Designing a minibinder against a Rhodanobacteraceae globin

The target is a globin from Rhodanobacteraceae.

Target sequence: MNLSPQDKELLRRIDEVLHYRWDPIGVAGVPQASDEYESYVPQVFQLLKGTVDGKDVADYLNWLGTEHIGMGSDPSRDAEVVEALLRWRNHLLE

Starting binder sequence: HLRRYRRFLAEIESLSPEELDRALDYFERNADPGKRAYRAALDSGELTREDARRGKRKILRAILRKAGSPEARARYLAKFFTIEKRLGKSFFAQ

Backbone model:
Amino acid sequence: MNLSPQDKELLRRIDEVLHYRWDPIGVAGVPQASDEYESYVPQVFQLLKGTVDGKDVADYLNWLGTEHIGMGSDPSRDAEVVEALLRWRNHLLE
Amino acid sequence: HLRRYRRFLAEIESLSPEELDRALDYFERNADPGKRAYRAALDSGELTREDARRGKRKILRAILRKAGSPEARARYLAKFFTIEKRLGKSFFAQ
């Protein structure tokens, strides 16, 4: 499957947002953990491309933080992250 | 190596910050020698992916709870993620 340059840029921005803004573990600034959230990027990308209001993305982030990673729920952080992700998607993909 | 890992997880809540630091040093120093034993335990079912994920969560929570400063937290996280990379990310199952 071929990704456009815009898709590749969006994937990179998603990774940055997850690492620096979402970061439920608190690993920003720990080089040994720079790839900690990398495995979540593909699913966030798919949800982000298909979502209208970001609800699907917010639900996935909450599930990751609570059920998968186990650090707990933070809906206000998740909402801010979704807003940032939507701005990137709209900028890059129109 | 597996027996020491299991004992570490069983005792982790009662460890002092200094004991946690020494345990992380031990596992970091011994990650390469222990890698085959941990891989074999996963392959045989002696250690499940869920066990490994649960162990990761326990260790991360202990680090966040027991570190007395941002600098100590960063140091403990760096040690843990160094261990994870040496064992392979599949050991802790993301």

All structures and binding effects described here are model predictions, and experiments might show something different.

What do R57Y and L60V in the binder's helix 3 do alongside F81N in helix 4? Predicted affinity decreases sharply, and the starting design remains the parent sequence. Originally, binder Arg57 rests against target Gly70, Leu60 against target Ile25, and Phe81 across target Val27, Gln32, Ala33 and Glu36. The new design cannot be placed reliably on the target. Lost hydrophobic surface at positions 60 and 81 is a plausible cause.

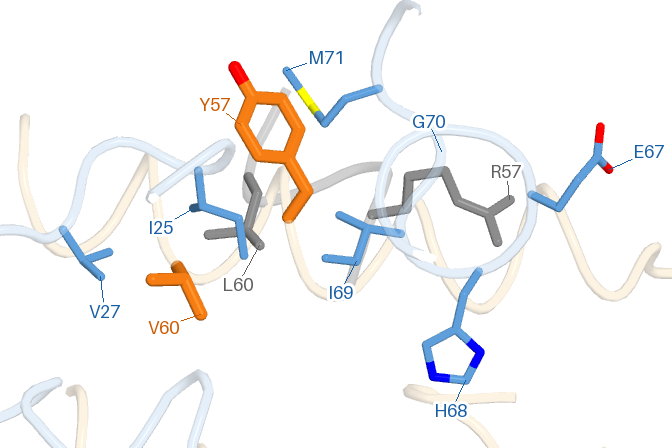
R57Y and L60V near target Ile25, Val27 and Glu67 through Met71, with old side chains in gray, new ones in orange and target residues in blue. Dashes in these pictures mark polar contacts in a single prediction; the description keeps to bonds found in a majority of the models.

How does the binder fare with K35R in helix 2 and R57A and L64R in helix 3? Predicted affinity increases, and this design becomes the parent sequence. Binder Leu64 only grazes target Ile25 and Met71, whereas Arg64 lies against Met71 and hydrogen bonds to its backbone. Arginine may suit this spot because it offers both a long nonpolar stem and a hydrogen-donating tip. Binder Ala57 still meets target Gly70, and position 35 has no lasting contact either way. Binder Leu60 and Phe81 also gain contact with target Met71 and Ile25, respectively, though no single substitution can be credited.

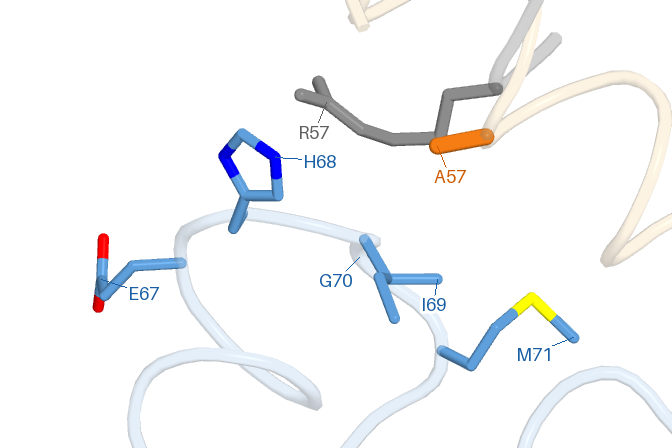
R57A beside target Glu67 through Met71.

What follows from R64K in helix 3 with A78S and K85E in helix 4? They are predicted to weaken binding and are not kept. Binder Lys64 stays against target Met71, but its hydrogen bond moves to the backbone of target Pro24. Glu85 loses the lysine's contact with target Gln32 and its salt bridge to target Asp35, which probably repels it. Binder Ala57 also leaves target Gly70. New hydrogen bonds, from Ser78 to target Gln32 and from Arg53 to the target's His68 backbone, apparently do not compensate.

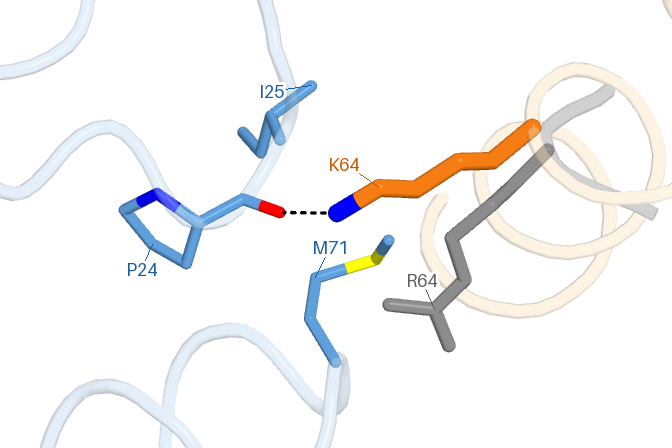
R64K with target Pro24, Ile25 and Met71.

What about R53M and A57N in helix 3, plus A74S in helix 4? Predicted affinity decreases greatly, so the parent sequence stands. In the parent, binder Ala57 sits against target Gly70, while Arg53 brushes target Glu67 and His68, and Ala74 brushes target Val30. No dependable complex emerges for this design, and those modest contacts do not explain so large a loss.

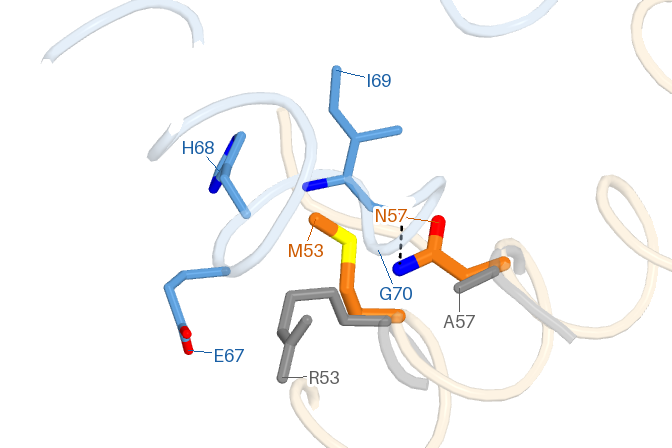
A57N and R53M near target Glu67 through Gly70.

How do R61Y in helix 3 and F81K and T82N in helix 4 affect binding? They are predicted to weaken it severely and are dropped. In the parent sequence, binder Arg61 hydrogen bonds to the target's Gly70 backbone and leans on Met71, Phe81 covers a patch including target Ile25, Val27 and Ala33, and Thr82 skims target Gln32. The new binding position is uncertain, but a charged lysine probably fits poorly on that partly nonpolar patch.

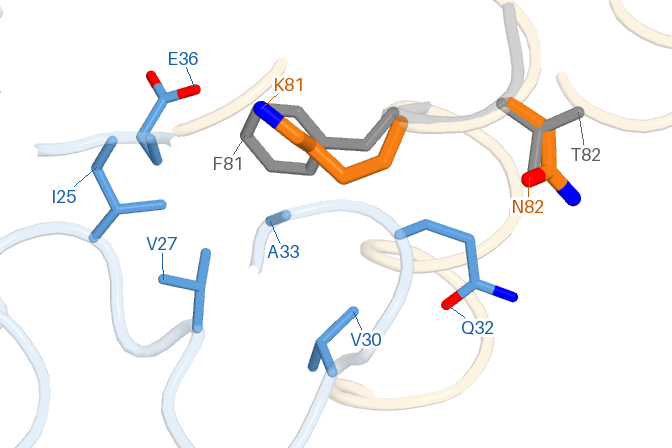
F81K and T82N laid onto the parent's pose, near target Ile25, Val27, Val30, Gln32, Ala33 and Glu36.

What if R61F and R64E in helix 3 join A78Q in helix 4? Predicted affinity decreases steeply, and the parent sequence is retained. No convincing bound arrangement is found. Binder Ala78 has only glancing contact with target Val30 and Gln32, so the arginines seem the likelier loss: neither phenylalanine nor glutamate can donate their hydrogen bonds to the target backbone at Gly70 and Met71.

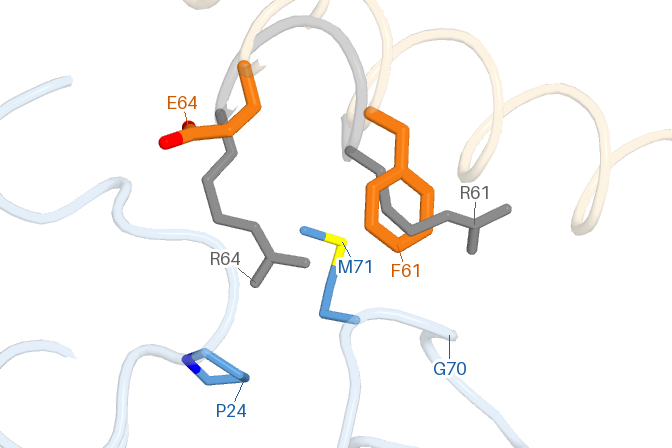
R61F and R64E beside target Pro24, Gly70 and Met71.

What is the effect of R53K in helix 3 with L77V and F81H in helix 4? The set is predicted to weaken binding greatly and is discarded, with its contacts left unresolved. Valine shortens the binder side chain that meets target Val30, histidine brings polarity toward target Ile25 and Val27, and lysine alters a faint contact with target Glu67 and His68. Any of these could contribute.

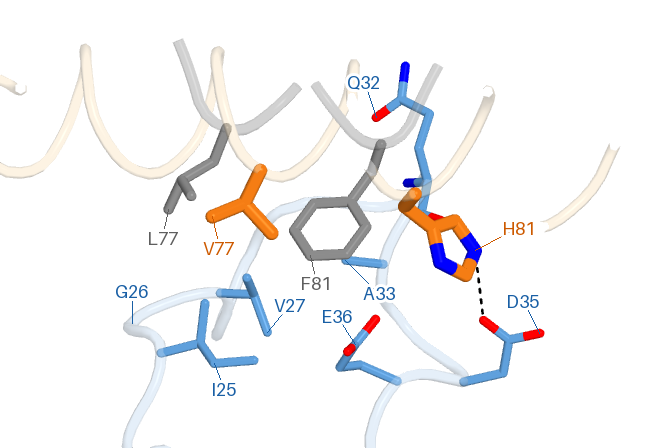
F81H and L77V near target Ile25 through Val27, Gln32, Ala33, Asp35 and Glu36.

Where do L77A and F81Y in helix 4 and K89Y in the following loop lead? Predicted affinity decreases, so none is carried forward. Binder Ala77 still touches target Val30. Tyr81 keeps target Gln32, Ala33 and Glu36 but loses Ile25 and Val27, while uncharged Tyr89 gives up the salt bridge to target Asp35. Binder Arg64 also leaves target Met71 for the Pro24 backbone, so part of the cost may arise away from the substitutions.

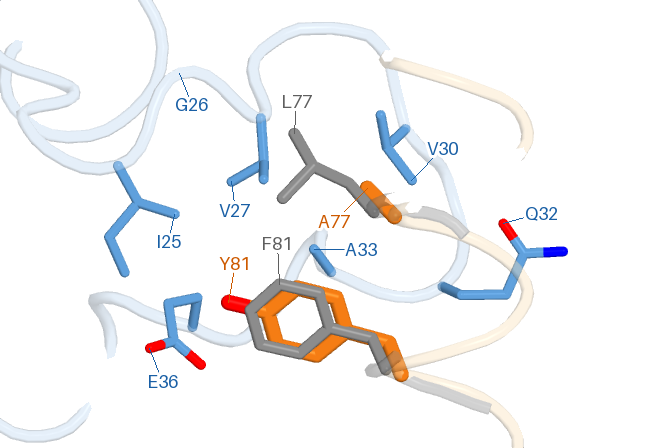
F81Y and L77A with target Ile25 through Val27, Val30, Gln32, Ala33 and Glu36.

What happens with A23E in helix 2, K56R in helix 3 and F81I in helix 4? Together they are predicted to strengthen binding, giving a new parent sequence. Binder Arg56 preserves the salt bridge to target Glu36, and position 23 still has no stable contact. Ile81 stays against target Gln32 and Ala33 but gives up Ile25, Val27 and Glu36. Binder Leu77 and Lys85 lose their packing against target Val30 and Gln32, respectively. These contacts do not explain the gain, but they show that position 81 need not be aromatic.

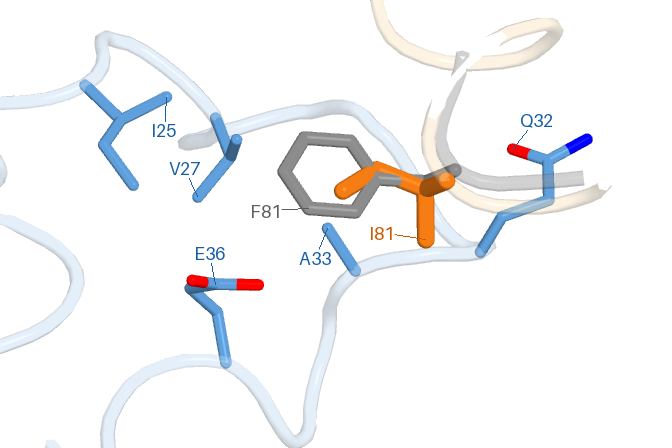
F81I beside target Ile25, Val27, Gln32, Ala33 and Glu36.

How does this parent respond to R64Q in helix 3 with L77F and A78K in helix 4? Predicted affinity decreases sharply, and the design is set aside. Binder Gln64 hydrogen bonds to the target backbone at Pro24 and Ile25, abandoning Met71. Phe77 firms up a light contact with target Ile25, Gly26 and Val27, Lys78 does likewise with target Gln32, and Arg61 gains target Met71. The added packing may not make up for losing Arg64.

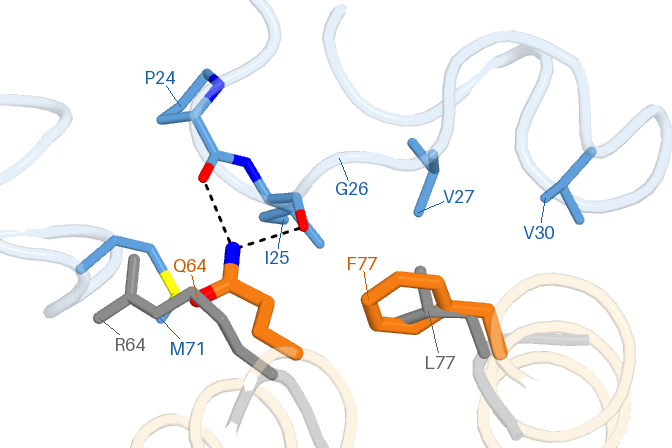
L77F and R64Q near target Pro24 through Val27, Val30 and Met71.

What do R53I and R61N in helix 3 bring when combined with A78L in helix 4? They bring a large decrease in predicted affinity and are not adopted. In the parent sequence, binder Arg53 lies against target His68, Arg61 bonds to the target's Gly70 backbone, and Ala78 grazes target Val30 and Gln32. The design finds no clear seat, perhaps because the shorter replacements lack arginine's reach.

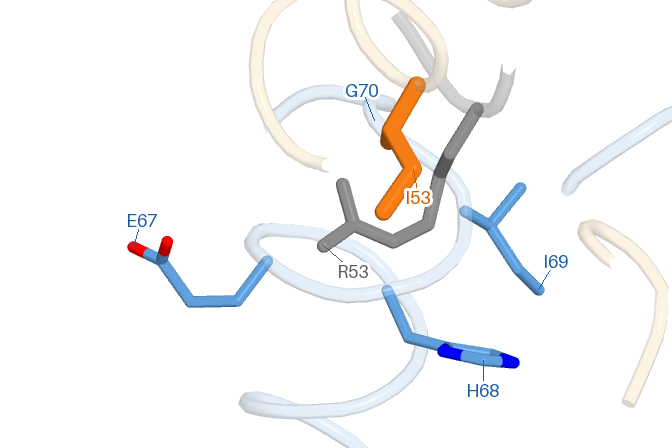
R53I beside target Glu67 through Gly70.

What about E13D in helix 1, N30Q in helix 2 and D51E in helix 3? Predicted affinity increases, and all three enter the parent sequence. None of these binder positions holds a consistent contact with the target before or after, so the contacts offer no explanation. Each substitution changes side-chain length while keeping the charge, and an indirect effect on the binder's fold is possible.

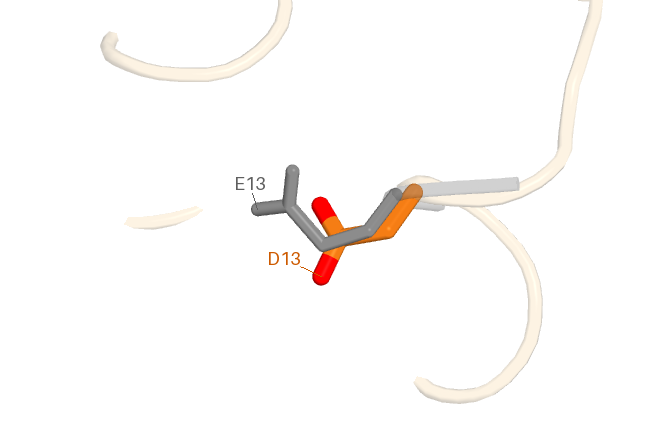
E13D, with no target residue close enough to draw.

How do R53T and R64F in helix 3 fare with Q94F in the terminal loop? They are predicted to weaken binding greatly, leaving the parent sequence unchanged. Binder Phe64 lies against target Ile25 and Met71 but cannot make the arginine's backbone hydrogen bond. Thr53 loses a hydrogen bond to the target's Glu67 backbone, and positions 53 and 94 now only brush target His68. Nonpolar contact seems a poor replacement for these interactions.

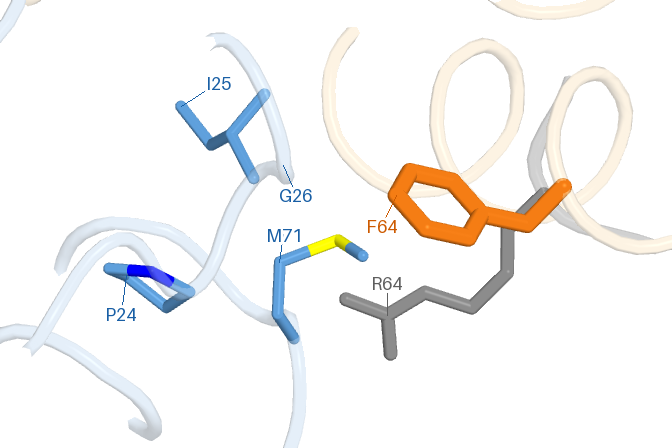
R64F with target Pro24, Ile25, Gly26 and Met71.

What comes of R56F in helix 3 with A78P and T82M in helix 4? Predicted affinity decreases steeply, and the substitutions are dropped. The modelled complex is too uncertain to read. Phenylalanine cannot replace binder Arg56 in its salt bridge to target Glu36. Binder Ala78 and Thr82 merely skim the target around Gln32, but proline could distort their helix.

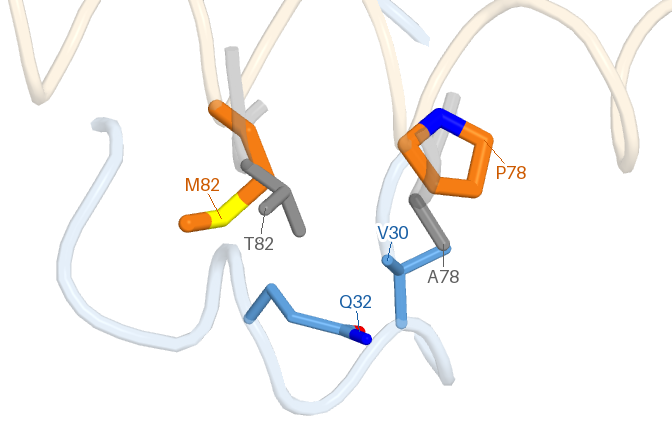
A78P and T82M near target Val30 and Gln32.

What if the design carries R56M in helix 3, E84Q in helix 4 and K89N in the loop? This is predicted to weaken binding severely, so the parent sequence stays. No trustworthy placement results. Binder Lys89 has no regular partner in this parent, and replacing Glu84 removes a negative charge near target Glu36. Any relief from that repulsion may be outweighed by losing the salt bridge from binder Arg56 to the same glutamate.

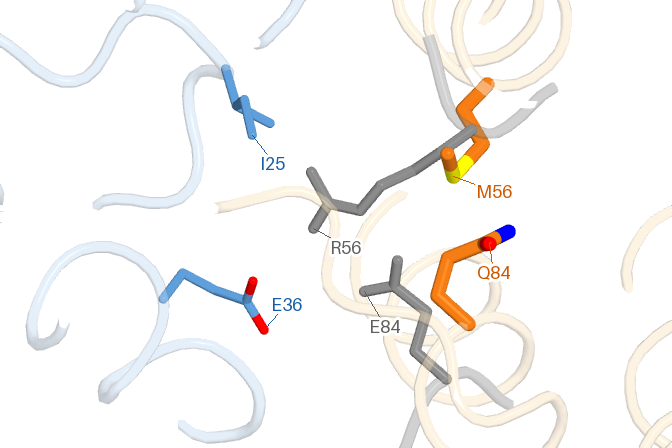
R56M and E84Q beside target Ile25 and Glu36.

How does the binder do with R61H and R64E in helix 3 and A74H in helix 4? Its predicted affinity decreases greatly, and none is kept. Binder His61 maintains the hydrogen bond to the target's Gly70 backbone and adds contact with Met71, while His74 meets target Val30 more fully than alanine does. Glu64, however, loses target Met71 and finds no other partner, making it the likeliest cause.

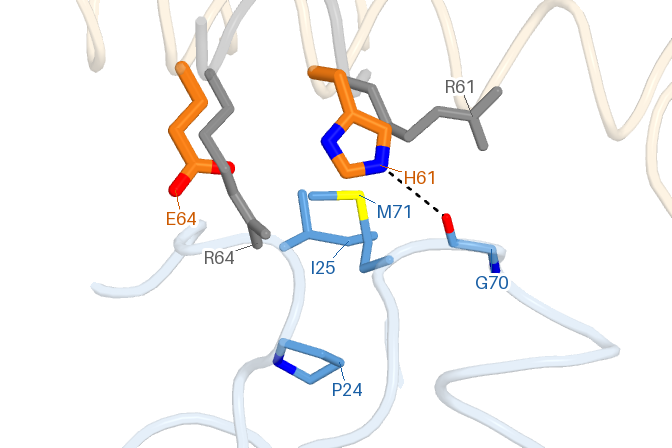
R61H and R64E with target Pro24, Ile25, Gly70 and Met71.

What results from E23Q in helix 2 with R54K and L60A in helix 3? The combination is predicted to weaken binding sharply and is discarded. Where it would sit on the target is unclear. Of the replaced binder residues, only Leu60 steadily touches the target, at Ile25 and Met71, which suggests that alanine is too small to fill that hydrophobic space.

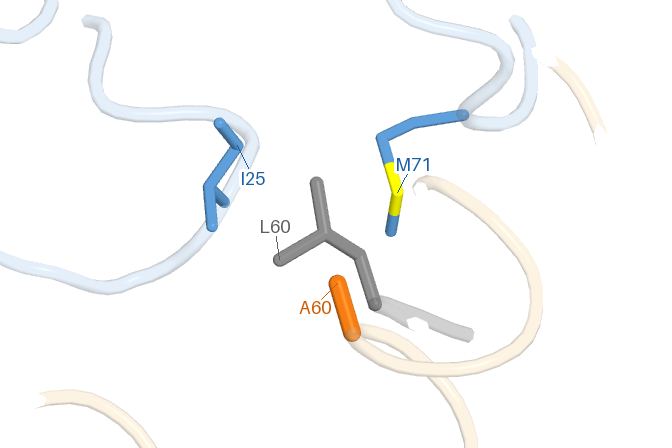
L60A near target Ile25 and Met71.

What do R53E and R61Y in helix 3 do with A74L in helix 4? Predicted affinity decreases by a wide margin, and the parent sequence holds. There is no reliable complex to inspect. The substitutions remove the binder arginines that bond to the target backbone at Glu67 and Gly70, and add bulk near target Val30. Binder Glu53 may also be repelled by target Glu67.

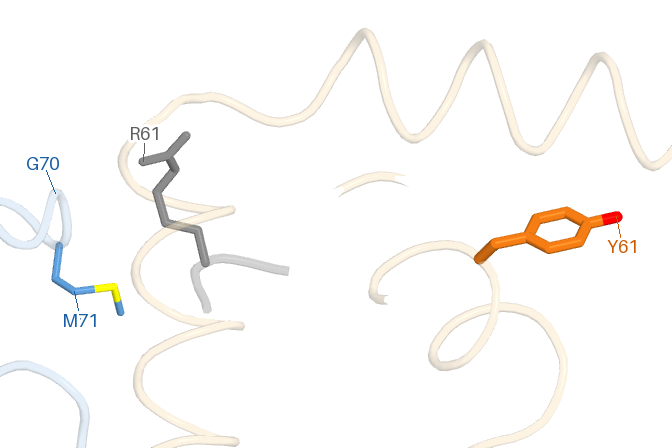
R61Y laid onto the parent's pose, beside target Gly70 and Met71.

What is the outcome of R61G and R64D in helix 3 with K89M in the loop? They are predicted to weaken binding greatly and are not retained. The bound geometry is unresolved. Since binder Lys89 lacks a lasting contact, the likelier costs are the lost arginine hydrogen bonds to target Gly70 and Met71, and a helix loosened by glycine and aspartate.

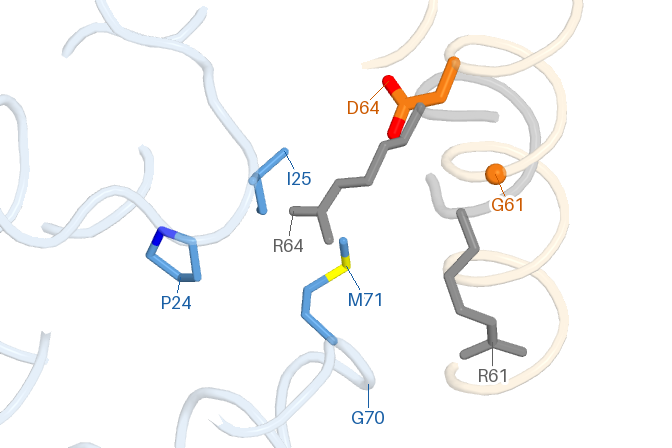
R64D and R61G near target Pro24, Ile25, Gly70 and Met71.

Which design comes out best overall? It carries K35R, R57A and L64R, then A23E, K56R and F81I, then E13D, N30Q and D51E. Its predicted affinity is far higher than the starting design's, and its interface is modelled with confidence.

Final binder sequence: HLRRYRRFLAEIDSLSPEELDRELDYFERQADPGRRAYRAALDSGELTREEARRGRAKILRAIRRKAGSPEARARYLAKFITIEKRLGKSFFAQ

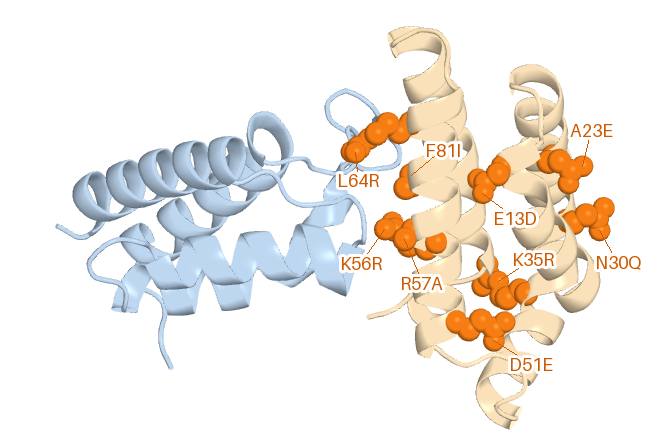
The whole final complex, with the target in pale blue, the binder in pale orange and side chains that differ from the start as orange spheres.

What does this target want from a binder? The predictions favor an interface carried by helices 3 and 4, though each position's preference is inferred from grouped substitutions. In helix 3, they favor long hydrogen-bond donors: Arg53, Arg61 and Arg64 reach the target backbone at Glu67, Gly70 and Met71, respectively. Hydrophobic Leu60 meets target Ile25 and Met71, and a small Ala57 suffices against target Gly70. In helix 4, they favor nonpolar Leu77 against target Val27 and Ile81 against target Gln32 and Ala33. Positive charges at binder Arg56 and Lys85 pair with target Glu36 and Asp35, while terminal Gln94 rests against target His68.

The predictions disfavor designs that replace those arginines, shrink Leu60, put polar or charged side chains at position 81, or place acids at positions 53, 64 or 85. Extra bulk at binder positions 74, 77 or 78 can add contact, but it rescues none of the designs that give up an interface arginine.